# Nanobody substitutions against a BolA family regulator

The binder, a nanobody of 115 residues, covered a mostly helical surface on a BolA family transcriptional regulator from Hyphomicrobiales. That surface comprised the N-terminal helix, a helical stretch further along the chain, and some neighbouring loop and strand residues. All structures here were predicted, and every binding outcome was computed from them rather than measured.

Target sequence: MSLQSRIETKLTAAFSPERLVVVNESHLHAGHHPDIDGTGETHMRVRIVSSAFIGMSRIARHRAINEILKSEIDAGLHALAIEPAVPGETTRW

Starting nanobody: QLQLVESGGGLVQAGGSMRLSCAASRNVDSYVVGWHRQAPGKQRELVAKIRGRVTNYADSVKGRFTISRDNTKNTVYLQMNSLKVEDTAVYYCAAASYDDPNAYWGQGTQVTVSS

Here is the predicted structure of the unmutated complex.
């Protein structure tokens, strides 16, 4: 199972998001680190809209997502960008 | 590897109560276990979730639904009170954990609230 699919599956089970987009941005980082050739799944972006975030600060939303994805982060993900929103909130995406 | 089986659904009149059970094949204390529901023609939504002793609820069910756990039976419950026709849906149990690469879902149980 790809890292993108693991992230999608775990966040779906935890939050039942109305929208979930997981973007592999690893290609944008080729040559920035000796271990990164722009392939693989080292840099991921999560765009997520869920009513589960209602009443939560942006910091709390980030913490909840990081907690669920701890093993993915710890296993070698170089970067994870998280863009969490409640339904109807303005997003940049 | 982790199996979840829901039970307890059925037909109930508006204003009534019902308890759903999610039996897990092993201990799920380290998992976020959630009850989700999907009404016909609607997106699935998270209704309630529990990890350890921490619980969270959708606004639409606060004060009416209670999620709880019995670790001796590896079972998570959803007590549903003051049921409304709008609560009619298939209810699913799901589990995810930081240290498991997989997520797990039950097969679902139908709850039908009649007026």
């Amino acid at each position: 199972m790809s890292l993108q699919s693991r992230i999608e599956t775990k966040l779906t089970a935890a939050f039942s998001p109305e929208r979930l987009v997981v973007v592999n941005e690893s290609h944008l980082h080729a040559g920035h680190h000796p271990d990164i050739d722009g392939t693989g799944e080292t840099h991921m972006r999560v765009r997520i809209v869920s009513s589960a975030f209602i009443g939560m600060s942006r910091i709390a939303r980030h913490r909840a997502i990081n907690e669920i994805l701890k093993s993915e982060i710890d296993a070698g993900l170089h970067a994870l960008a998280i863009e969490p929103a409640v339904p109807g909130e303005t997003t940049r995406w | 590897q982790l199996q979840l089986v829901e039970s307890g659904g059925g037909l109930v009149q508006a204003g009534g109560s019902m308890r759903l059970s999610c039996a897990a094949s092993r201990n799920v204390d380290s998992y976020v276990v959630g009850w989700h529901r999907q009404a016909p023609g609607k997106q699935r939504e998270l209704v309630a979730k529990i990890r350890g002793r921490v619980t969270n609820y959708a606004d639409s069910v606060k004060g009416r639904f209670t999620i709880s756990r019995d670790n001796t039976k590896n079972t998570v419950y959803l007590q549903m009170n003051s049921l409304k026709v709008e609560d009619t849906a298939v209810y699913y149990c799901a589990a995810a954990s930081y240290d498991d690469p997989n997520a797990y879902w039950g097969q679902g149980t139908q709850v039908t609230v009649s007026s």

Residues are numbered sequentially along each chain, not by an antibody scheme.

## 1. A96L, S97V and N102L

The first candidate changed the binder's CDR3. A96 had grazed target K10, A13 and I68, the S97 backbone had hydrogen-bonded to K10, and N102 had brushed target M1. Following these substitutions, the nanobody was predicted to bind more weakly. It could not be placed reliably on the target. Crowding by the larger side chains was plausible, but no single substitution could be blamed.

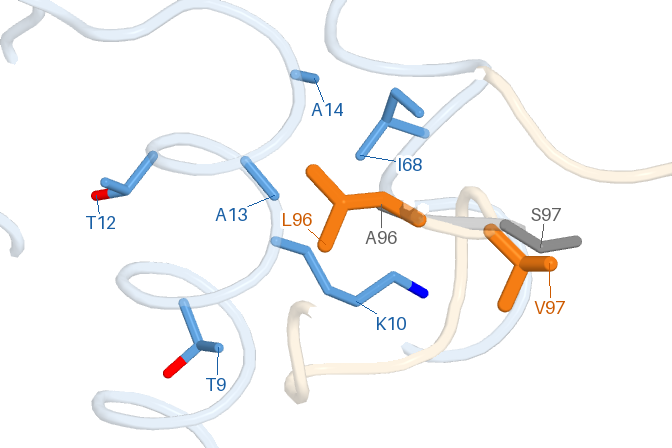
A96L and S97V are laid onto the earlier pose, with old side chains gray, new ones orange, and target residues including K10, A13 and I68 blue. The close-ups each come from a single predicted structure, whose polar contacts are dashed; the text goes by what most predictions agree on, which may be fewer bonds.

## 2. D100Y

Binder D100 had hydrogen-bonded through its backbone to target K10. With tyrosine in its place, the running best remained the better predicted binder. The candidate's pose was uncertain. Tyrosine offers the same backbone, so the loss may have come from added bulk or from removing a negative charge near the lysine.

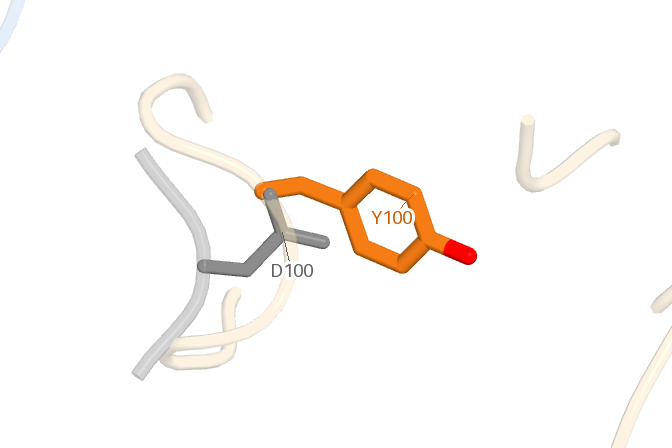
D100Y is laid onto the earlier pose, with no target residue close enough to draw.

## 3. A103T

Binder A103 had rested against T9 and K10 on the target's first helix. The predicted effect of A103T on binding was detrimental. No dependable pose emerged, perhaps because branched threonine needed more room than the helix allowed.

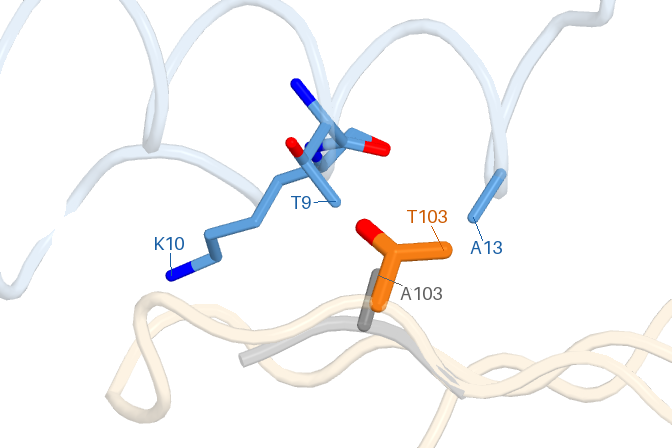
A103T is overlaid on the earlier pose beside target T9, K10 and A13.

## 4. S97D

This candidate altered only binder S97, whose backbone had bonded to target K10. Against the running best, S97D was computed to be weaker. Its contacts could not be assigned. An acid might seem a natural partner for lysine, but it may instead have disturbed the loop shape that presented the backbone.

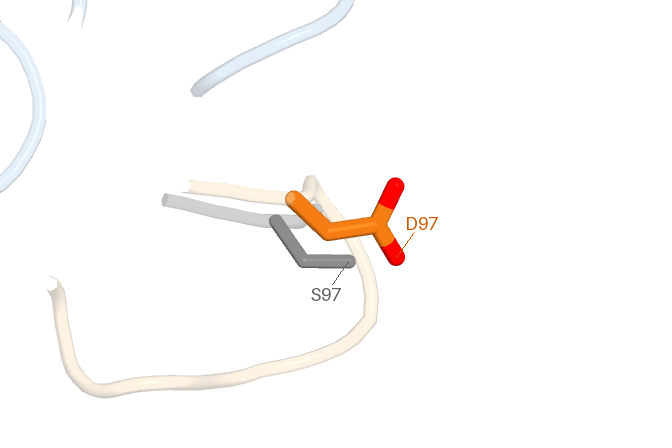
S97D is shown with no target residue near enough to include.

## 5. A96R, S97H and D100N

Binder A96 had lightly touched target K10, A13 and I68, while the backbones of S97 and D100 had both engaged K10. As a result of these substitutions, predicted affinity was lost. The binding mode was unresolved. Adding arginine and removing an acid near a lysine could have been electrostatically costly, although the individual effects were not separable.

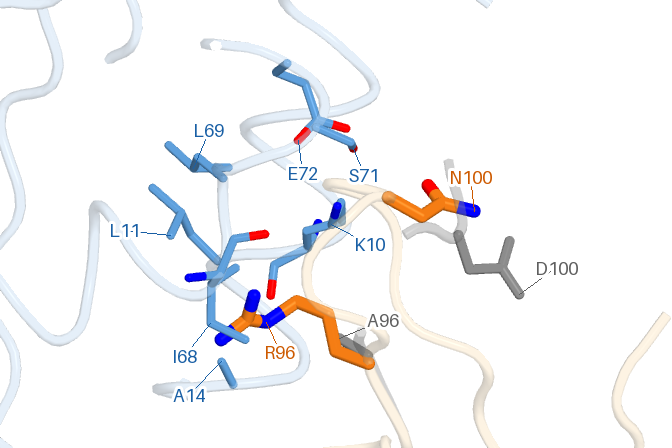
D100N and A96R are overlaid on the earlier pose near target K10, A14, I68 and E72.

## 6. R51I

R51, in the binder's CDR2, had formed a salt bridge with target E67. The change to isoleucine made the modelled hold on the target looser. No trustworthy pose resulted. Losing the charge pair may have mattered in this particular design, but there were no new contacts to confirm it.

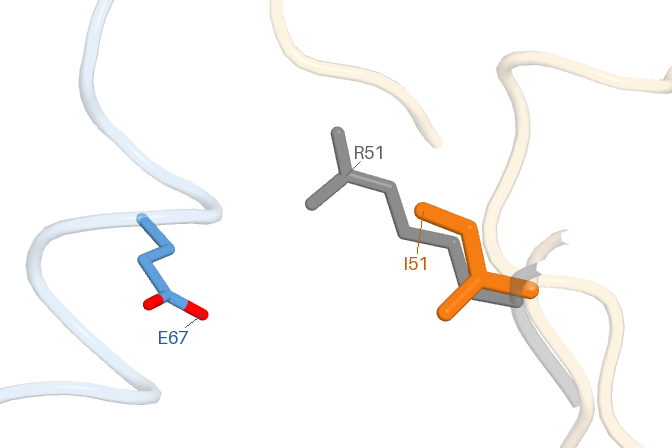
R51I appears beside target E67.

## 7. V32E, Y98N and D100R

Binder V32, in CDR1, had packed against target I68. Binder Y98 had leaned on target K70 and bonded through its backbone to S71, and the D100 backbone had held target K10. Following all three substitutions, the nanobody was expected to bind more weakly. Its placement was doubtful. Possible causes included an acid against hydrophobic I68 and a positive charge near K10.

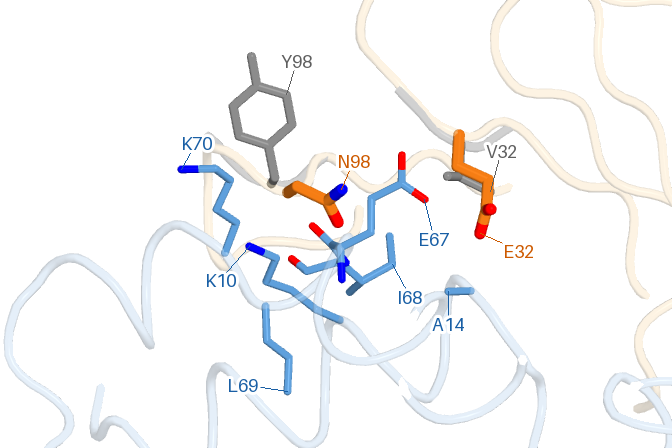
Y98N and V32E are laid onto the earlier pose near target A14, E67, I68 and K70.

## 8. Y98N, D99L and D100E

These consecutive binder residues spanned both target helices: Y98 had met K70 and S71, D99 had skimmed S71, and D100 had bonded to K10. Once they were replaced, the running best was still the better binder in the prediction. The candidate lacked a reliable pose, so contacts could not explain the loss.

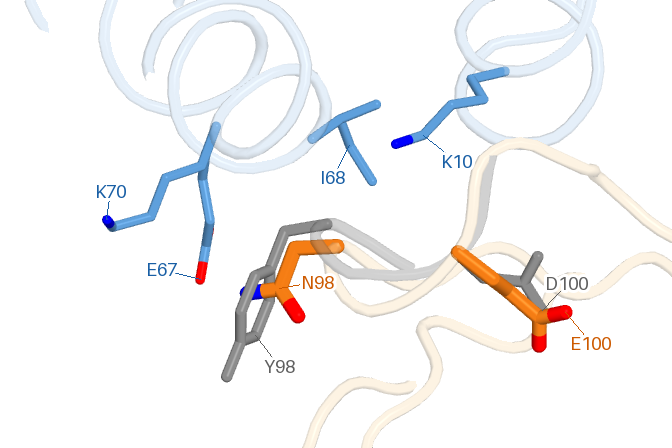
Y98N and D100E are overlaid on the earlier pose with target K10, E67, I68 and K70.

## 9. A94W

Binder A94, at the base of CDR3, had sat against target A13. The computed effect of A94W on binding was unfavorable. No convincing complex formed in the model. Contact between two alanines implies a close approach, which probably left no space for an indole ring.

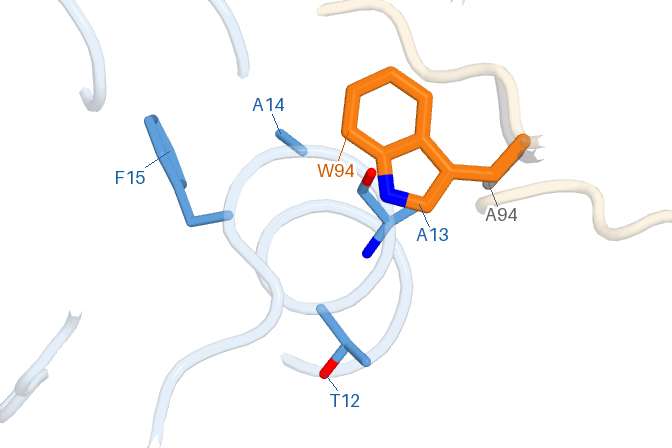
A94W is laid onto the earlier pose against target T12, A13, A14 and F15.

## 10. Y98S

Binder Y98 had lain against target K70, with its backbone hydrogen-bonded to S71. Compared with the running best, Y98S was predicted to be stronger, and it was carried forward. Serine kept both the packing and the hydrogen bonds, so the contacts did not explain the gain. A smaller side chain may have let the loop settle more easily.

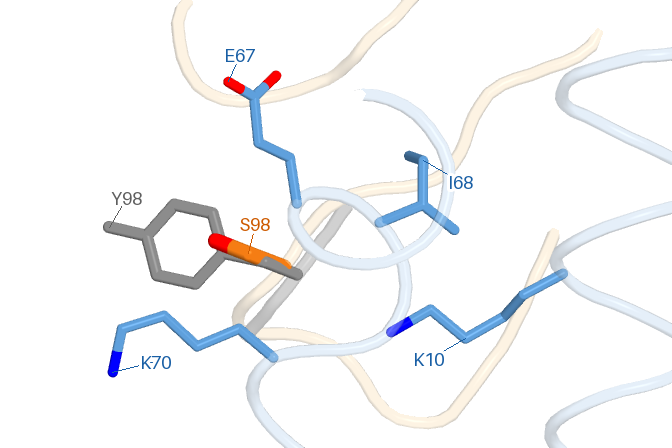
Y98S is shown with target K10, E67, I68 and K70.

## 11. R51L

In the new running best, binder R51 had made only glancing contact with target E67. As a result of R51L, a great deal of predicted affinity was lost. The candidate could not be positioned with confidence. So faint a contact hardly accounted for the drop, though longer-range charge effects may have contributed.

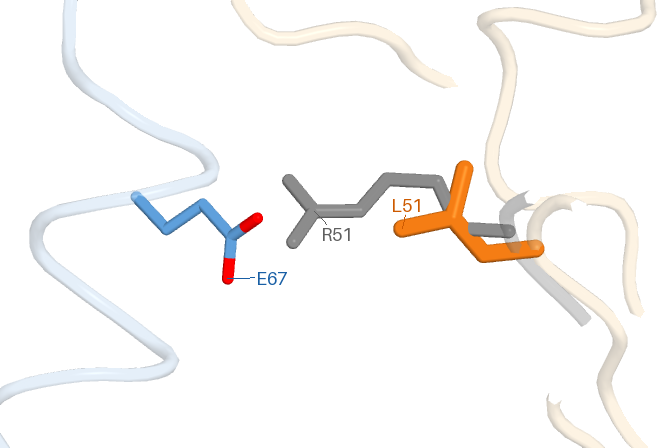
R51L appears next to target E67.

## 12. S98T

Binder S98 had packed against target K70 and bonded through its backbone to S71. The change to threonine made the predicted hold far looser. The pose became unreliable. Threonine adds only a methyl group, but branching so near the backbone may have disfavored the conformation that met S71.

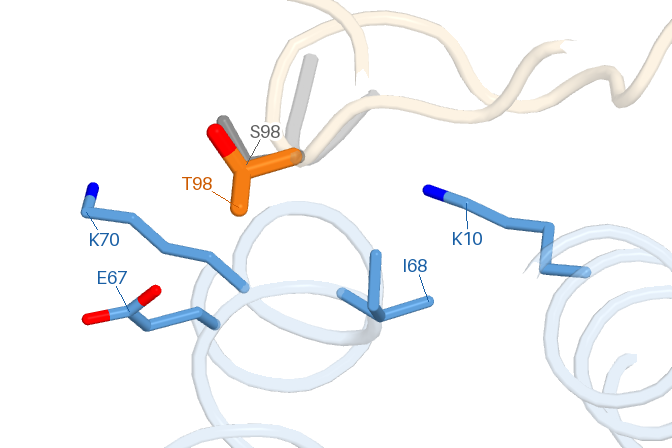
S98T is drawn among target K10, E67, I68 and K70.

## 13. D99S

Binder D99 had only just reached target S71. Following D99S, the nanobody was modelled as binding far more weakly. No well-defined pose remained, and the slight original contact offered no explanation.

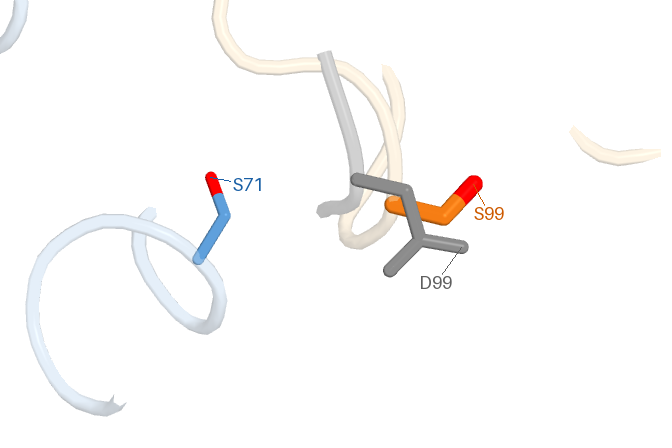
D99S is shown beside target S71.

## 14. R51L, V54D and D99S

Binder R51 and D99 had brushed target E67 and S71, respectively, while V54 in CDR2 had made no lasting contact. With all three substitutions, the running best was outperformed as a predicted binder, and this candidate replaced it.

Neither L51 nor D54 touched the target consistently, and S99 still only grazed S71, so the contacts left the gain unexplained. R51L and D99S had each been very damaging alone, which showed that the effects were not additive. The new aspartate may have compensated by shifting the binder's charge, but V54D was never tested separately.

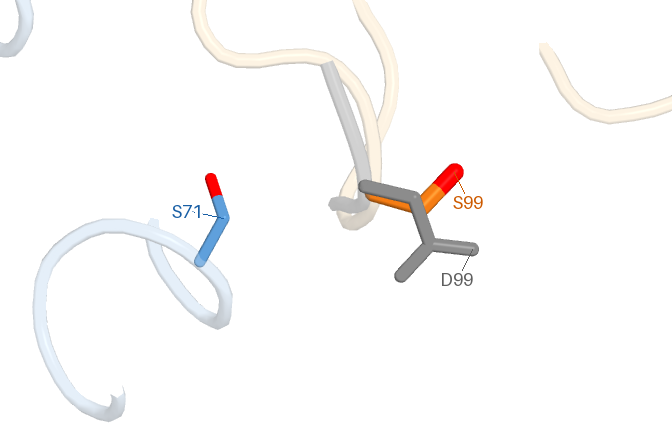
D99S, one of this candidate's substitutions, is shown with target S71.

## 15. S98W

In this running best, binder S98 had engaged target S71 through backbone hydrogen bonds. The predicted effect of S98W on binding was severely detrimental. Tryptophan packed against target K70 and kept the backbone-to-backbone bond with S71, but lost the other bond to that residue. Together with the tyrosine and threonine results, this suggested that backbone fit mattered more here than side-chain surface.

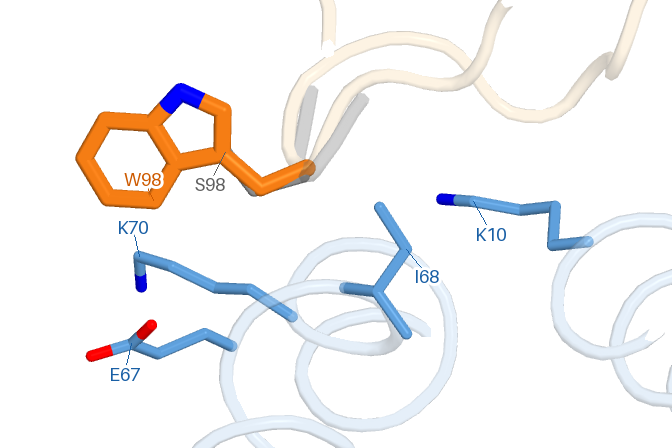
S98W appears with target K10, E67, I68 and K70.

## 16. V32L

By this stage, binder V32 had only a light contact with target I68. Against the running best, V32L was computed to be stronger, and it was kept. Leucine packed against both A14 and I68 of the target. Its extra reach probably filled a nonpolar gap between the two helices, a site that would have suited the earlier glutamate poorly.

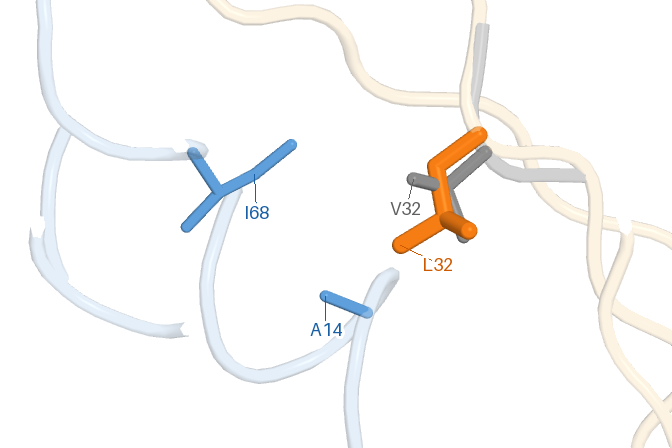
V32L is shown with target A14 and I68.

## 17. L51F, R53G and S98A

Binder L51 and R53 had made no persistent contact, while the S98 backbone had bonded to target S71. As a result of these substitutions, predicted affinity was neither appreciably gained nor lost, and the running best was retained.

F51 packed against target E67 and I68, and A98 kept the S71 bonds while resting on K70. Elsewhere, binder H36 gained packing against target S16. These additions may have been offset by a cost such as glycine's flexibility.

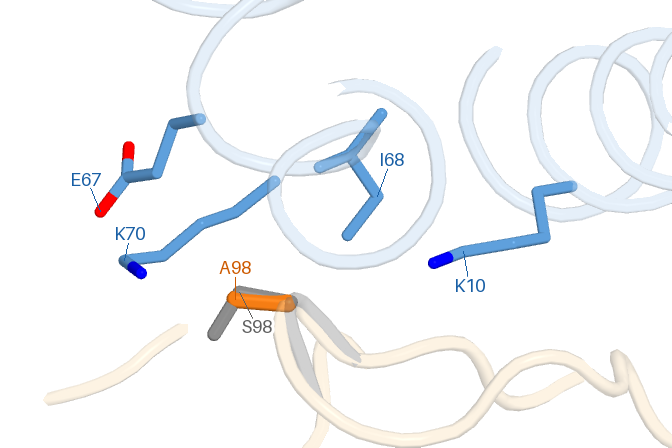
S98A is drawn with target K10, E67, I68 and K70.

## The best design and what the target favored

Candidate 16 was the best overall, carrying V32L, R51L, V54D, Y98S and D99S. It was predicted to bind far better than the start, and its interface was modelled with confidence.

Final sequence: QLQLVESGGGLVQAGGSMRLSCAASRNVDSYLVGWHRQAPGKQRELVAKILGRDTNYADSVKGRFTISRDNTKNTVYLQMNSLKVEDTAVYYCAAASSSDPNAYWGQGTQVTVSS

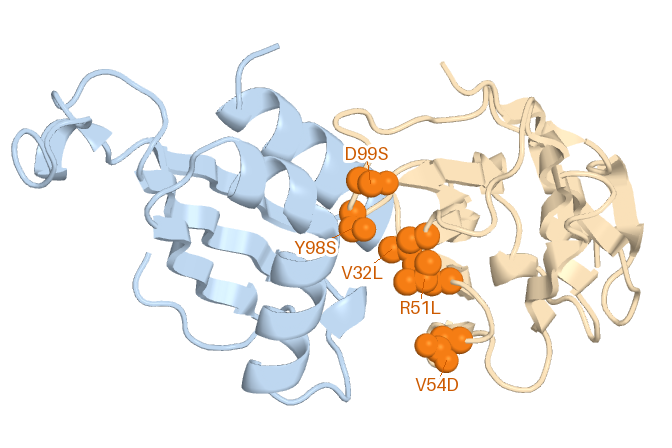
The whole final complex is shown with the target pale blue, the binder pale orange, and side chains that differ from the start as orange spheres.

Much of the interface came from binder framework residues that were never varied. H36 hydrogen-bonded to target S16 and the A13 backbone, Q43 to the E18 backbone, and R44 to S16. Binder L46 lay against target A52, and W105 covered T12 and A13. In CDR3, the backbones of S97 and D100 held target K10, the S98 backbone held S71, and P101 rested on R6.

The predictions favored a compact CDR3, with alanine at binder positions 94, 96 and 103, serine at 97, aspartate at 100, and a small, unbranched residue at 98. They disfavored added bulk at 94 and 103, aromatic or branched side chains at 98, aspartate at 97 and tyrosine at 100. Position 96 was changed only in combinations, so its preference was less certain. Extra hydrophobic reach was rewarded at binder position 32, where leucine bridged target A14 and I68. Finally, the predictions favored binder L51, D54 and S99 as a set, and weighed against introducing either L51 or S99 alone.